Designing a minibinder for nucleoid-associated protein ENX17_00270

The target is nucleoid-associated protein ENX17_00270, from unclassified Elusimicrobiota.

Target sequence: MDIFKLMKEATAMKSKLTQMEKELKNKIVETDLNGVKIKMNGKMELIELKLSPQLLTENINKIETTIFTAIQQTIKKSQEIMAEETKKITGGINIPGLM

Starting binder sequence: GELEEFEEFMEELFGGFENNESQGIVWYAFLKRVLRKAKEEGASEEDLEKVRIMVRVYEKQVKKSKSPLLKELLRDLKKDLKEVEEKAKQ

Backbone model:
């Protein structure tokens, strides 16, 4: 087993991770749902939340449900981007407990 | 000594993934390859000690994390490490 070769590979992998983190922060996903607009990046950082005046005429339960759903949808899109980028680095290795 | 310097290097290399599940997954993939090579090619006692250090440093990061996925990945790595250690006794 060649530990020095493996360590060189690990160092290159760290560089790829740094690049991936930068790219994820720059990739934007968004949801526009019934008067709620959400933007996040690939790190699930919230970039924008906008509510339409028309949504604000609804009852509070409807407003809250719409926002909650829009956030969930946007989180899912962000997670899909992150999973795709991670797969590129790992070469698609099987991850127990993840599917 | 050399093992302390190796451990410090590994801590720097793996550092920061406690809040970054994607990095934890990538380092899991790397360690799975290391453990597979140790099983297939064999490992000297010196190299085996370095592999133990790698898994221990990974574990330190997972303990700082709240990710159930990373805890499962750690369990899988520890299983592989036990297999490598058992083969080394034969």
């Amino acid at each position: 087993m060649d530990i020095f070769k493996l360590m060189k590979e690990a160092t290159a992998m760290k560089s790829k991770l740094t690049q991936m983190e930068k790219e994820l922060k720059n990739k934007i996903v968004e949801t526009d749902l019934n008067g709620v607009k959400i933007k996040m990046n690939g790190k699930m950082e919230l970039i924008e939340l906008k509510l339409s005046p028309q949504l604000l005429t609804e009852n509070i339960n409807k407003i809250e449900t719409t926002i909650f759903t829009a956030i969930q949808q946007t989180i899912k899109k962000s997670q899909e981007i992150m999973a795709e980028e991670t797969k590129k680095i790992t070469g698609g290795i099987n991850i127990p407990g993840l599917m | 000594g050399e093992l302390e310097e190796f451990e410090e290097f590994m801590e720097e290399l793996f550092g920061g993934f406690e809040n970054n599940e994607s990095q934890g997954i990538v380092w899991y993939a790397f360690l799975k390859r290391v453990l597979r090579k140790a099983k297939e090619e064999g490992a000297s006692e010196e190299d085996l000690e370095k592999v133990r250090i790698m898994v221990r440093v990974y574990e330190k990061q997972v303990k700082k994390s709240k990710s159930p996925l990373l805890k499962e990945l750690l369990r899988d790595l520890k299983k592989d490490l036990k297999e490598v250690e058992e083969k080394a006794k034969q």

Every structure and binding effect described here is computed, and none has been measured.

1. Do E2I, V34I and K50V damage the interface? The binder's Glu2 has no steady partner, Val34 rests on target Leu6, and Lys50 grazes target Ile3. No, they are predicted to benefit binding, and this mutant becomes the working design. Ile34 reaches target Met1 as well as Leu6, Val50 meets Met1 and Ile3, and Ile2 brushes Ile3. Nonpolar side chains probably suit this greasy end of the target, though no single change can take the credit.

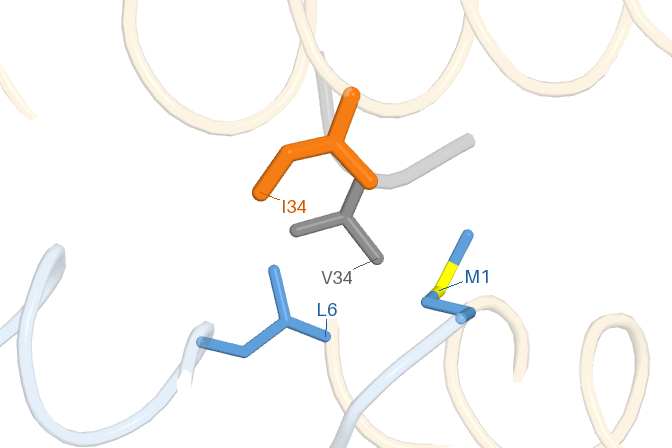
V34I beside target Met1 and Leu6, with the old side chain gray, the new one orange and target residues blue. These views use one predicted model apiece and draw its polar contacts as dashes; the description keeps to bonds found in a majority of the models.

2. Is a mutant with L13F, R33A and L73W worth pursuing? Binder Leu13 lies against target Ala10 and Lys14, Arg33 now has no steady partner, and Leu73 covers target Ile95 and Pro96. No, it is predicted to bind far worse. Both new rings keep the old contacts and add to them, while the binder loses contacts with target Met13 and Leu98. Their bulk may disturb neighbors, but the contacts hardly explain so large a drop.

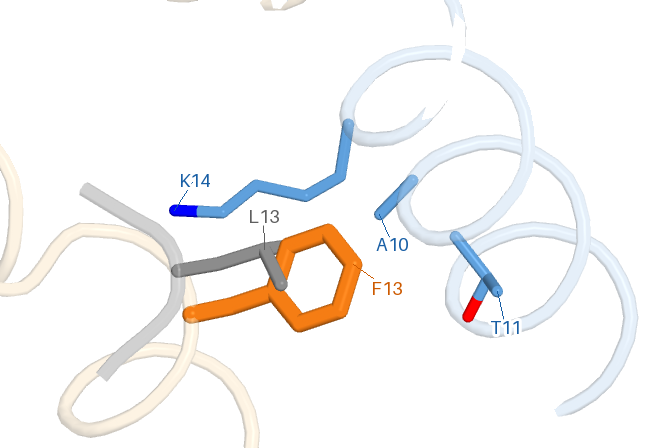
L13F beside target Ala10, Thr11 and Lys14.

3. Does the binder do better with V26Y, R33L and L69Y? Its Val26 sits among target Met13, Leu17 and Ile89, Arg33 is free, and Leu69 meets target Gly97 and Leu98. No, predicted binding is worse. Tyr26 adds target Met20 and a hydrogen bond to Met13's backbone, Leu33 finds Ile93, and Tyr69 shifts to Pro96. However, binder Leu13 loses its backbone hydrogen bond to target Lys14, perhaps because the ring at 26 pushes the helices apart.

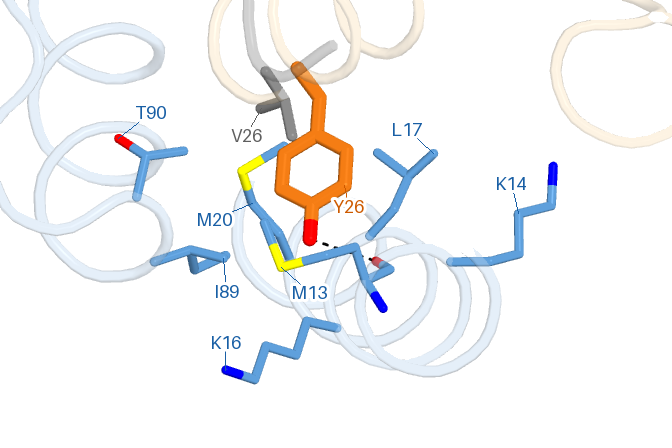
V26Y among target Met13, Leu17, Met20 and Ile89.

4. Do F6W, R33S and D76M enhance predicted binding? Binder Phe6 covers target Ile3, Leu6 and Met7, Arg33 has no steady contact, and Asp76 grazes target Pro96. No, predicted binding is about the same. Trp6 covers the same patch and Met76 settles against Pro96, but binder Tyr28 loses that proline. Position 6 apparently has room for a larger nonpolar ring without profiting from it.

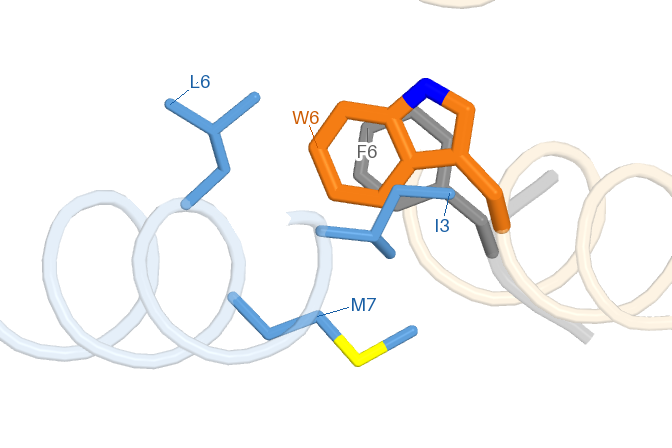
F6W beside target Ile3, Leu6 and Met7.

5. Does binding survive L3Y, F9K and V26M intact? The binder's Leu3 brushes target Ile3, Phe9 rests on target Met7, and Val26 contacts target Met13, Leu17 and Ile89. No, it is predicted to weaken. Tyr3 and Lys9 keep the same partners, while Met26 trades target Met13 for Met20, Thr86 and Thr90. Both larger residues at 26 accompany a loss, suggesting a site sized for valine, although a charge beside target Met7 could also hurt.

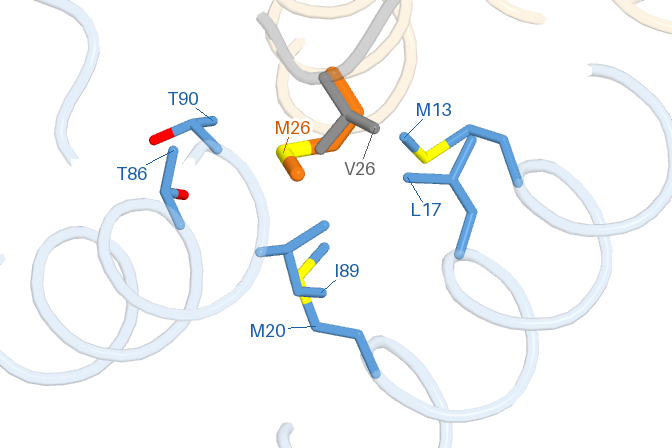
V26M among target Met13, Leu17, Met20, Thr86, Ile89 and Thr90.

6. What is the expected effect of I2V, F9Y, N20K and D76A? Binder Ile2 and Asp76 lightly touch target Ile3 and Pro96, respectively, Phe9 meets target Met7, and Asn20 hydrogen-bonds to target Glu21. Little effect is expected. Val2 contacts Ile3, Tyr9 adds a hydrogen bond to target Thr11, Lys20 forms a salt bridge with Glu21, and Ala76 loses touch. The new polar bonds may only replace bonds to water.

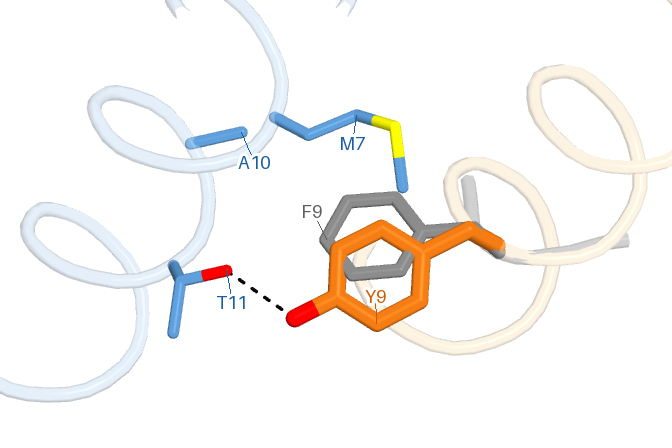
F9Y beside target Met7, Ala10 and Thr11.

7. Do I2E, L3F and V50A harm the interface? Binder Ile2 and Leu3 both skim target Ile3, and Val50 lies against target Met1 and Ile3. No, binding is expected to hold. Glu2 and Phe3 lean on Ile3, while Ala50 gives up Met1 and only grazes Ile3 and Leu6. The ring may compensate for the smaller alanine, or neither Ile2 nor Val50 may be essential.

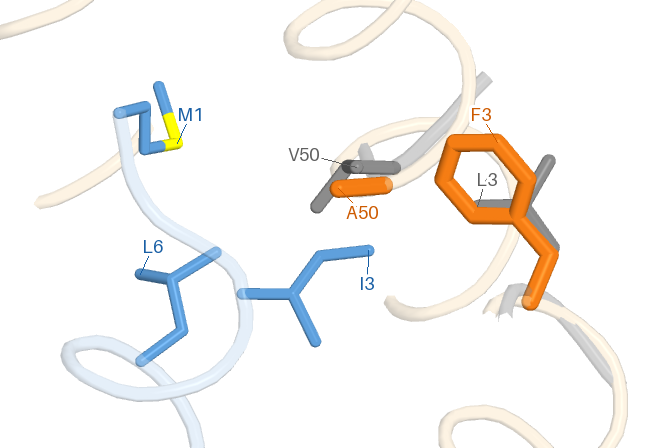
V50A and L3F near target Met1, Ile3 and Leu6.

8. Are Q23N, Y28I, A38Q and L73F worth pursuing? Binder Gln23 contacts target Leu17, Ala38 brushes target Met1, and Tyr28 and Leu73 both cover target Ile95 and Pro96. No, this mutant is predicted to bind worse. Asn23 keeps Leu17 and Gln38 meets Met1, but Ile28 and Phe73 both lose Pro96, and binder Ile25 loses Ile95. A looser hold on the target's tail loop is a plausible cause.

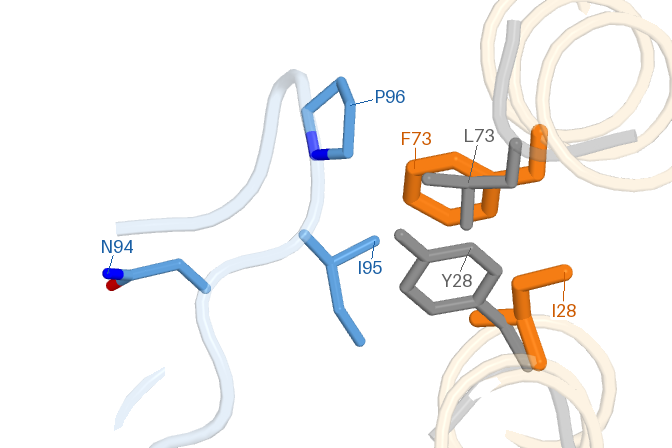
L73F and Y28I near target Asn94, Ile95 and Pro96.

9. Is the binder predicted to bind better with F9M, K32Y and L73Y? Its Phe9 rests on target Met7, Lys32 grazes target Ile93, and Leu73 covers target Ile95 and Pro96. No, about equally well in the prediction. Met9 keeps its partner and Tyr32 has none. Tyr73 retains both tail residues and hydrogen-bonds to Pro96's backbone, so a ring can fit here. Tryptophan made that bond in a much poorer mutant, so the bond alone guarantees little.

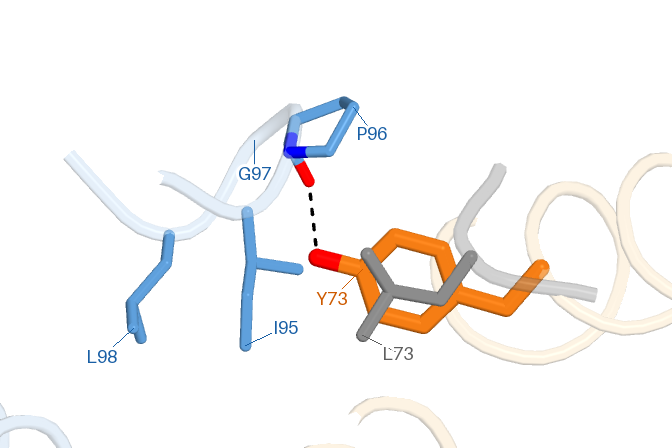
L73Y beside target Ile95, Pro96, Gly97 and Leu98.

10. Does the mutant with F6R, A29Y, R33Y and L69D enhance modelled binding? Binder Phe6 covers target Ile3, Leu6 and Met7, Ala29 meets target Thr90, Arg33 is free, and Leu69 touches target Gly97 and Leu98. No, it greatly reduces predicted binding, and the binder shifts on the target. Arg6 keeps only Met7, Asp69 loses contact, and the tyrosines reach the target's tail as binder Ile25 and Tyr28 lose Ile95. Charges at nonpolar sites and crowding at 29 may both contribute.

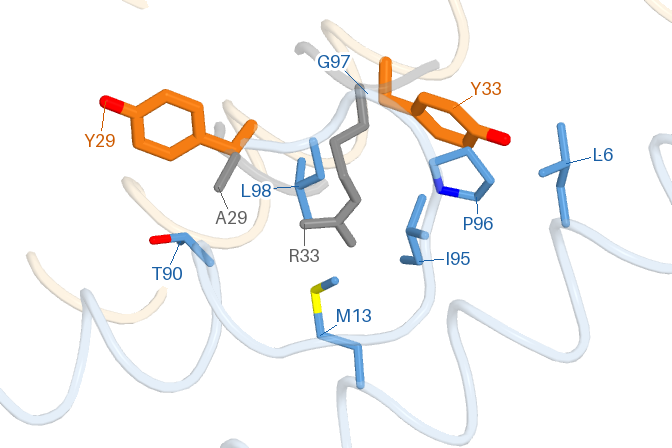
R33Y and A29Y near target Thr90, Ile95 and Leu98.

11. Does binding come through F6Y, F9M, I25V and L73M intact? Binder Phe6 contacts target Ile3, Leu6 and Met7, and Phe9 shares Met7. Ile25 meets target Thr86 and Ile95, and Leu73 meets Ile95 and Pro96. No, it weakens in the prediction. Tyr6 retains only Ile3, Val25 only Thr86, and Met73 nothing steady. Met9 keeps its contact and was tolerated earlier, so thinner nonpolar coverage at both ends of the target is the likelier reason.

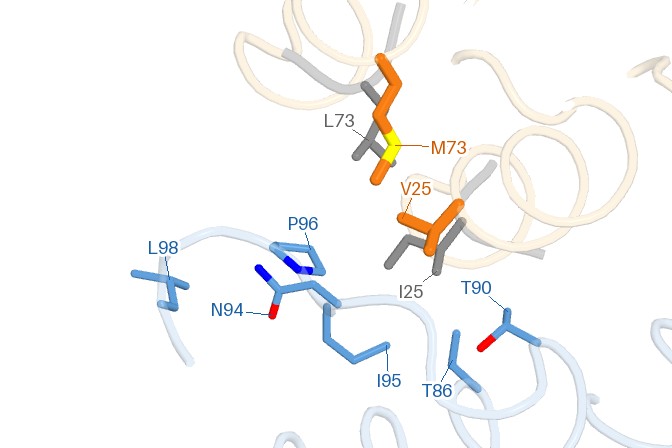
I25V and L73M near target Thr86, Ile95 and Pro96.

12. What should we expect from N20S, S22A, Q23E and E72K? Binder Asn20 hydrogen-bonds to target Glu21, while Ser22, Gln23 and Glu72 touch target Met82, Leu17 and Pro96, respectively. They are expected to enhance binding, and all four enter the working design. Ser20 and Ala22 keep their partners, and Lys72 skims Pro96 and Gly97. Glu23 keeps Leu17 and forms a salt bridge with target Lys14, despite the like charge of Glu21 nearby. That bridge may help, as may binder Ile25's new contact with Met82.

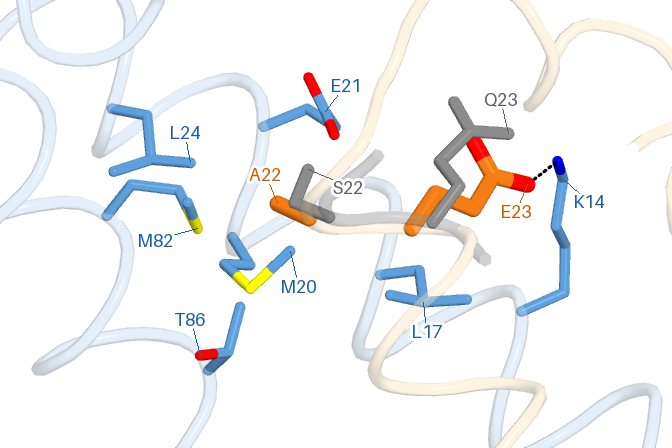
S22A and Q23E near target Lys14, Leu17, Glu21 and Met82.

13. Do F6L, E11D and V57A damage the interface? Binder Phe6 now contacts target Ile3 and Met7, while Glu11 and Val57 have no steady target partners. No, predicted binding holds. Leu6 keeps both contacts, and Asp11 and Ala57 stay out of the interface. Position 6 seems to need nonpolar bulk more than an aromatic ring.

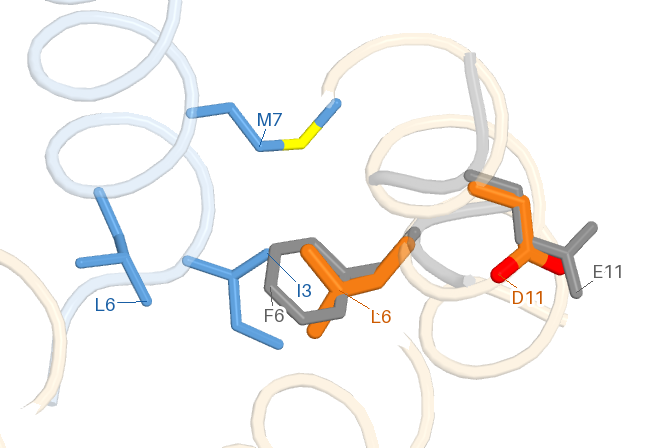
F6L and E11D, with target Ile3, Leu6 and Met7.

14. Is the mutant with A29V, R33Q, D47K and M54L worth pursuing? Binder Ala29 meets target Thr90 and Ile93, while Arg33 and Met54 brush target Ile93 and Leu6, respectively. Asp47 hydrogen-bonds to the backbone of target Met1. No, it is predicted to bind worse. Val29 adds target Ile95, and Gln33 and Leu54 stay marginal. Lys47 still touches Met1 but loses the hydrogen bond. An acid probably suits the target's amino terminus better, though crowding at 29 is also possible.

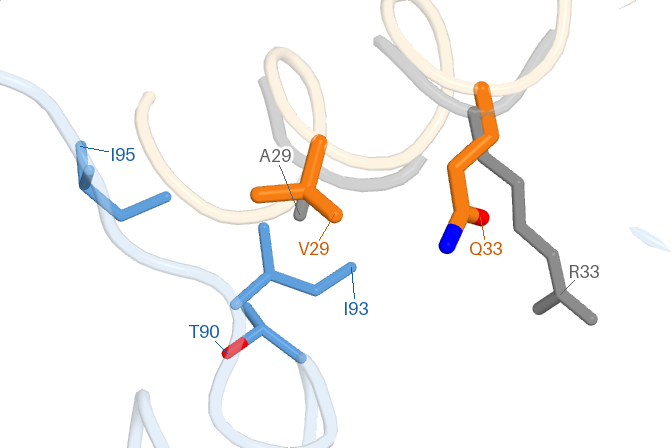
A29V and R33Q near target Thr90, Ile93 and Ile95.

15. Does the binder fare better with F6E, S20V, E23K and L73F? Its Phe6 covers target Ile3 and Met7, Ser20 bonds to target Glu21, Glu23 contacts target Lys14 and Leu17, and Leu73 covers target Ile95 and Pro96. No, far worse in the prediction. Glu6 only grazes Ile3, Val20 cannot make the hydrogen bond, Lys23 loses the salt bridge, and Phe73 again loses Pro96. Losses spread across the interface probably add up.

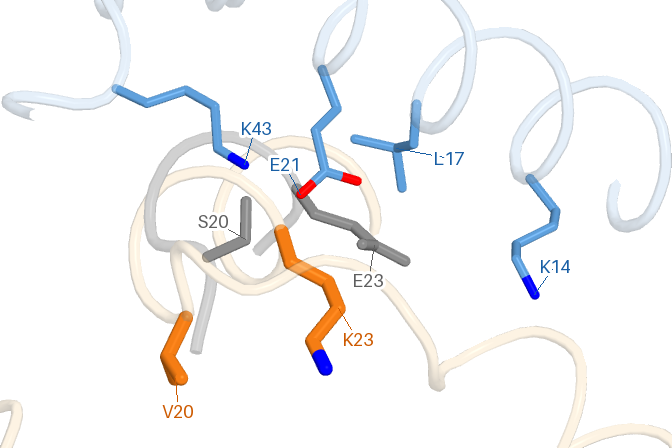
E23K and S20V near target Lys14, Leu17, Glu21 and Lys43.

16. Are F30H, K32S and I34M expected to enhance binding? Binder Phe30 lies across target Glu9, Ala10 and Met13, Lys32 skims target Ile93, and Ile34 meets target Met1 and Leu6. No, they reduce predicted binding. Met34 keeps its partners and Ser32 drops a marginal contact, but His30 merely brushes Met13. The smaller, more polar ring is the likeliest cause, since it leaves much of that patch uncovered.

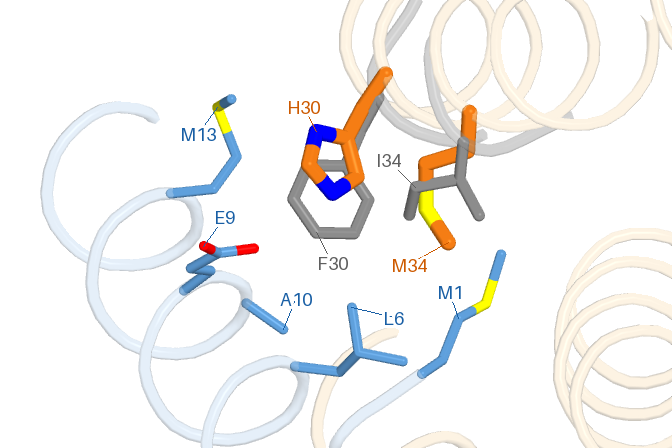
F30H and I34M near target Met1, Leu6, Glu9, Ala10 and Met13.

17. Does binding survive I2V, E23T, R33E and K72R? Binder Ile2 touches target Ile3 and Phe4, and Glu23 contacts target Lys14 and Leu17. Arg33 grazes target Ile93, and Lys72 grazes target Pro96 and Gly97. Yes, it is predicted to stay intact. Val2 keeps Ile3, Glu33 loses touch, and Arg72 skims Gly97. Thr23 keeps Leu17 and exchanges the salt bridge for a hydrogen bond to target Glu21, so the bridge appears replaceable.

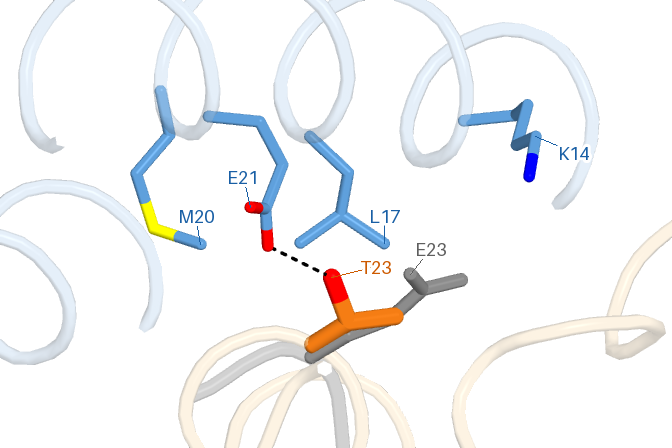
E23T beside target Lys14, Leu17, Met20 and Glu21.

18. What effect is expected from F6L, F9L and K39Y? Binder Phe6 contacts target Ile3 and Met7, Phe9 shares Met7, and Lys39 has no steady partner. Essentially none is expected. Both leucines preserve the contacts of the rings they replace, and Tyr39 stays clear of the target. This patch seems to accept aliphatic and aromatic side chains alike.

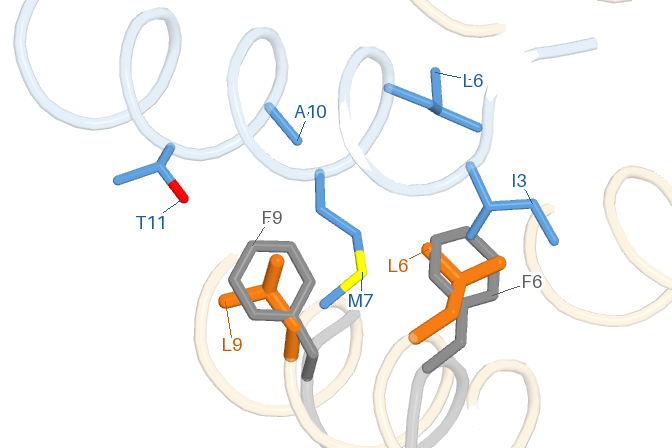
F6L and F9L beside target Ile3, Leu6, Met7, Ala10 and Thr11.

The best design overall is mutant 12, which carries E2I, N20S, S22A, Q23E, V34I, K50V and E72K. It is predicted to bind better than the starting design, and its interface is modelled with confidence.

Final binder sequence: GILEEFEEFMEELFGGFENSEAEGIVWYAFLKRILRKAKEEGASEEDLEVVRIMVRVYEKQVKKSKSPLLKKLLRDLKKDLKEVEEKAKQ

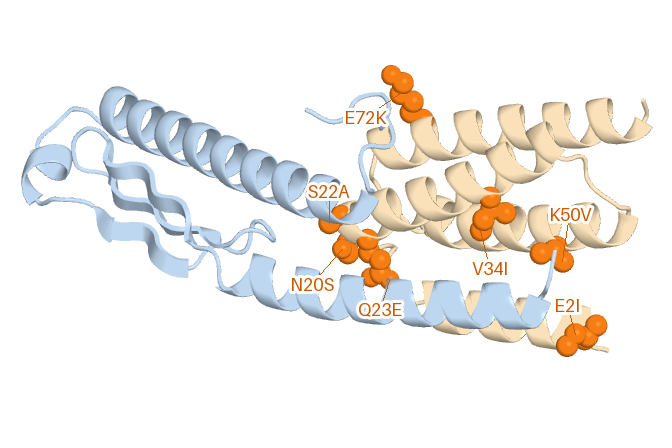
The whole final complex, with the target pale blue, the binder pale orange and side chains that differ from the start as orange spheres.

What does this target want from a binder? Changes always came in groups, so each preference is an inference, but the predictions favor a broad, closely fitted nonpolar surface. At its center, binder Leu13, Val26, Trp27 and Phe30 cover the target helix around Ala10, Met13, Lys14 and Leu17, although Trp27 was never varied. The predictions favor compact residues at binder positions 26 and 29 and a nonpolar ring at 30.

Near the target's amino terminus, the predictions favor binder Ile34 and Val50 against Met1, with Asp47 bonding to its backbone. Phenylalanine or leucine serves at binder positions 6 and 9, over target Ile3 and Met7. At the other end, binder Ile25, Tyr28 and Leu73 hold the tail around target Ile95 and Pro96, with tyrosine tolerated at 73. Near target Lys14 and Glu21, the favored binder residues are polar: a hydrogen-bond donor at 20, and glutamate or threonine at 23.

The predictions argue against charges at binder position 6, lysine at 23 or 47, extra bulk at 26 or 29, and changes that uncover the target's tail. Added contacts alone are a poor guide, since several mutants gain them and still fall in predicted binding.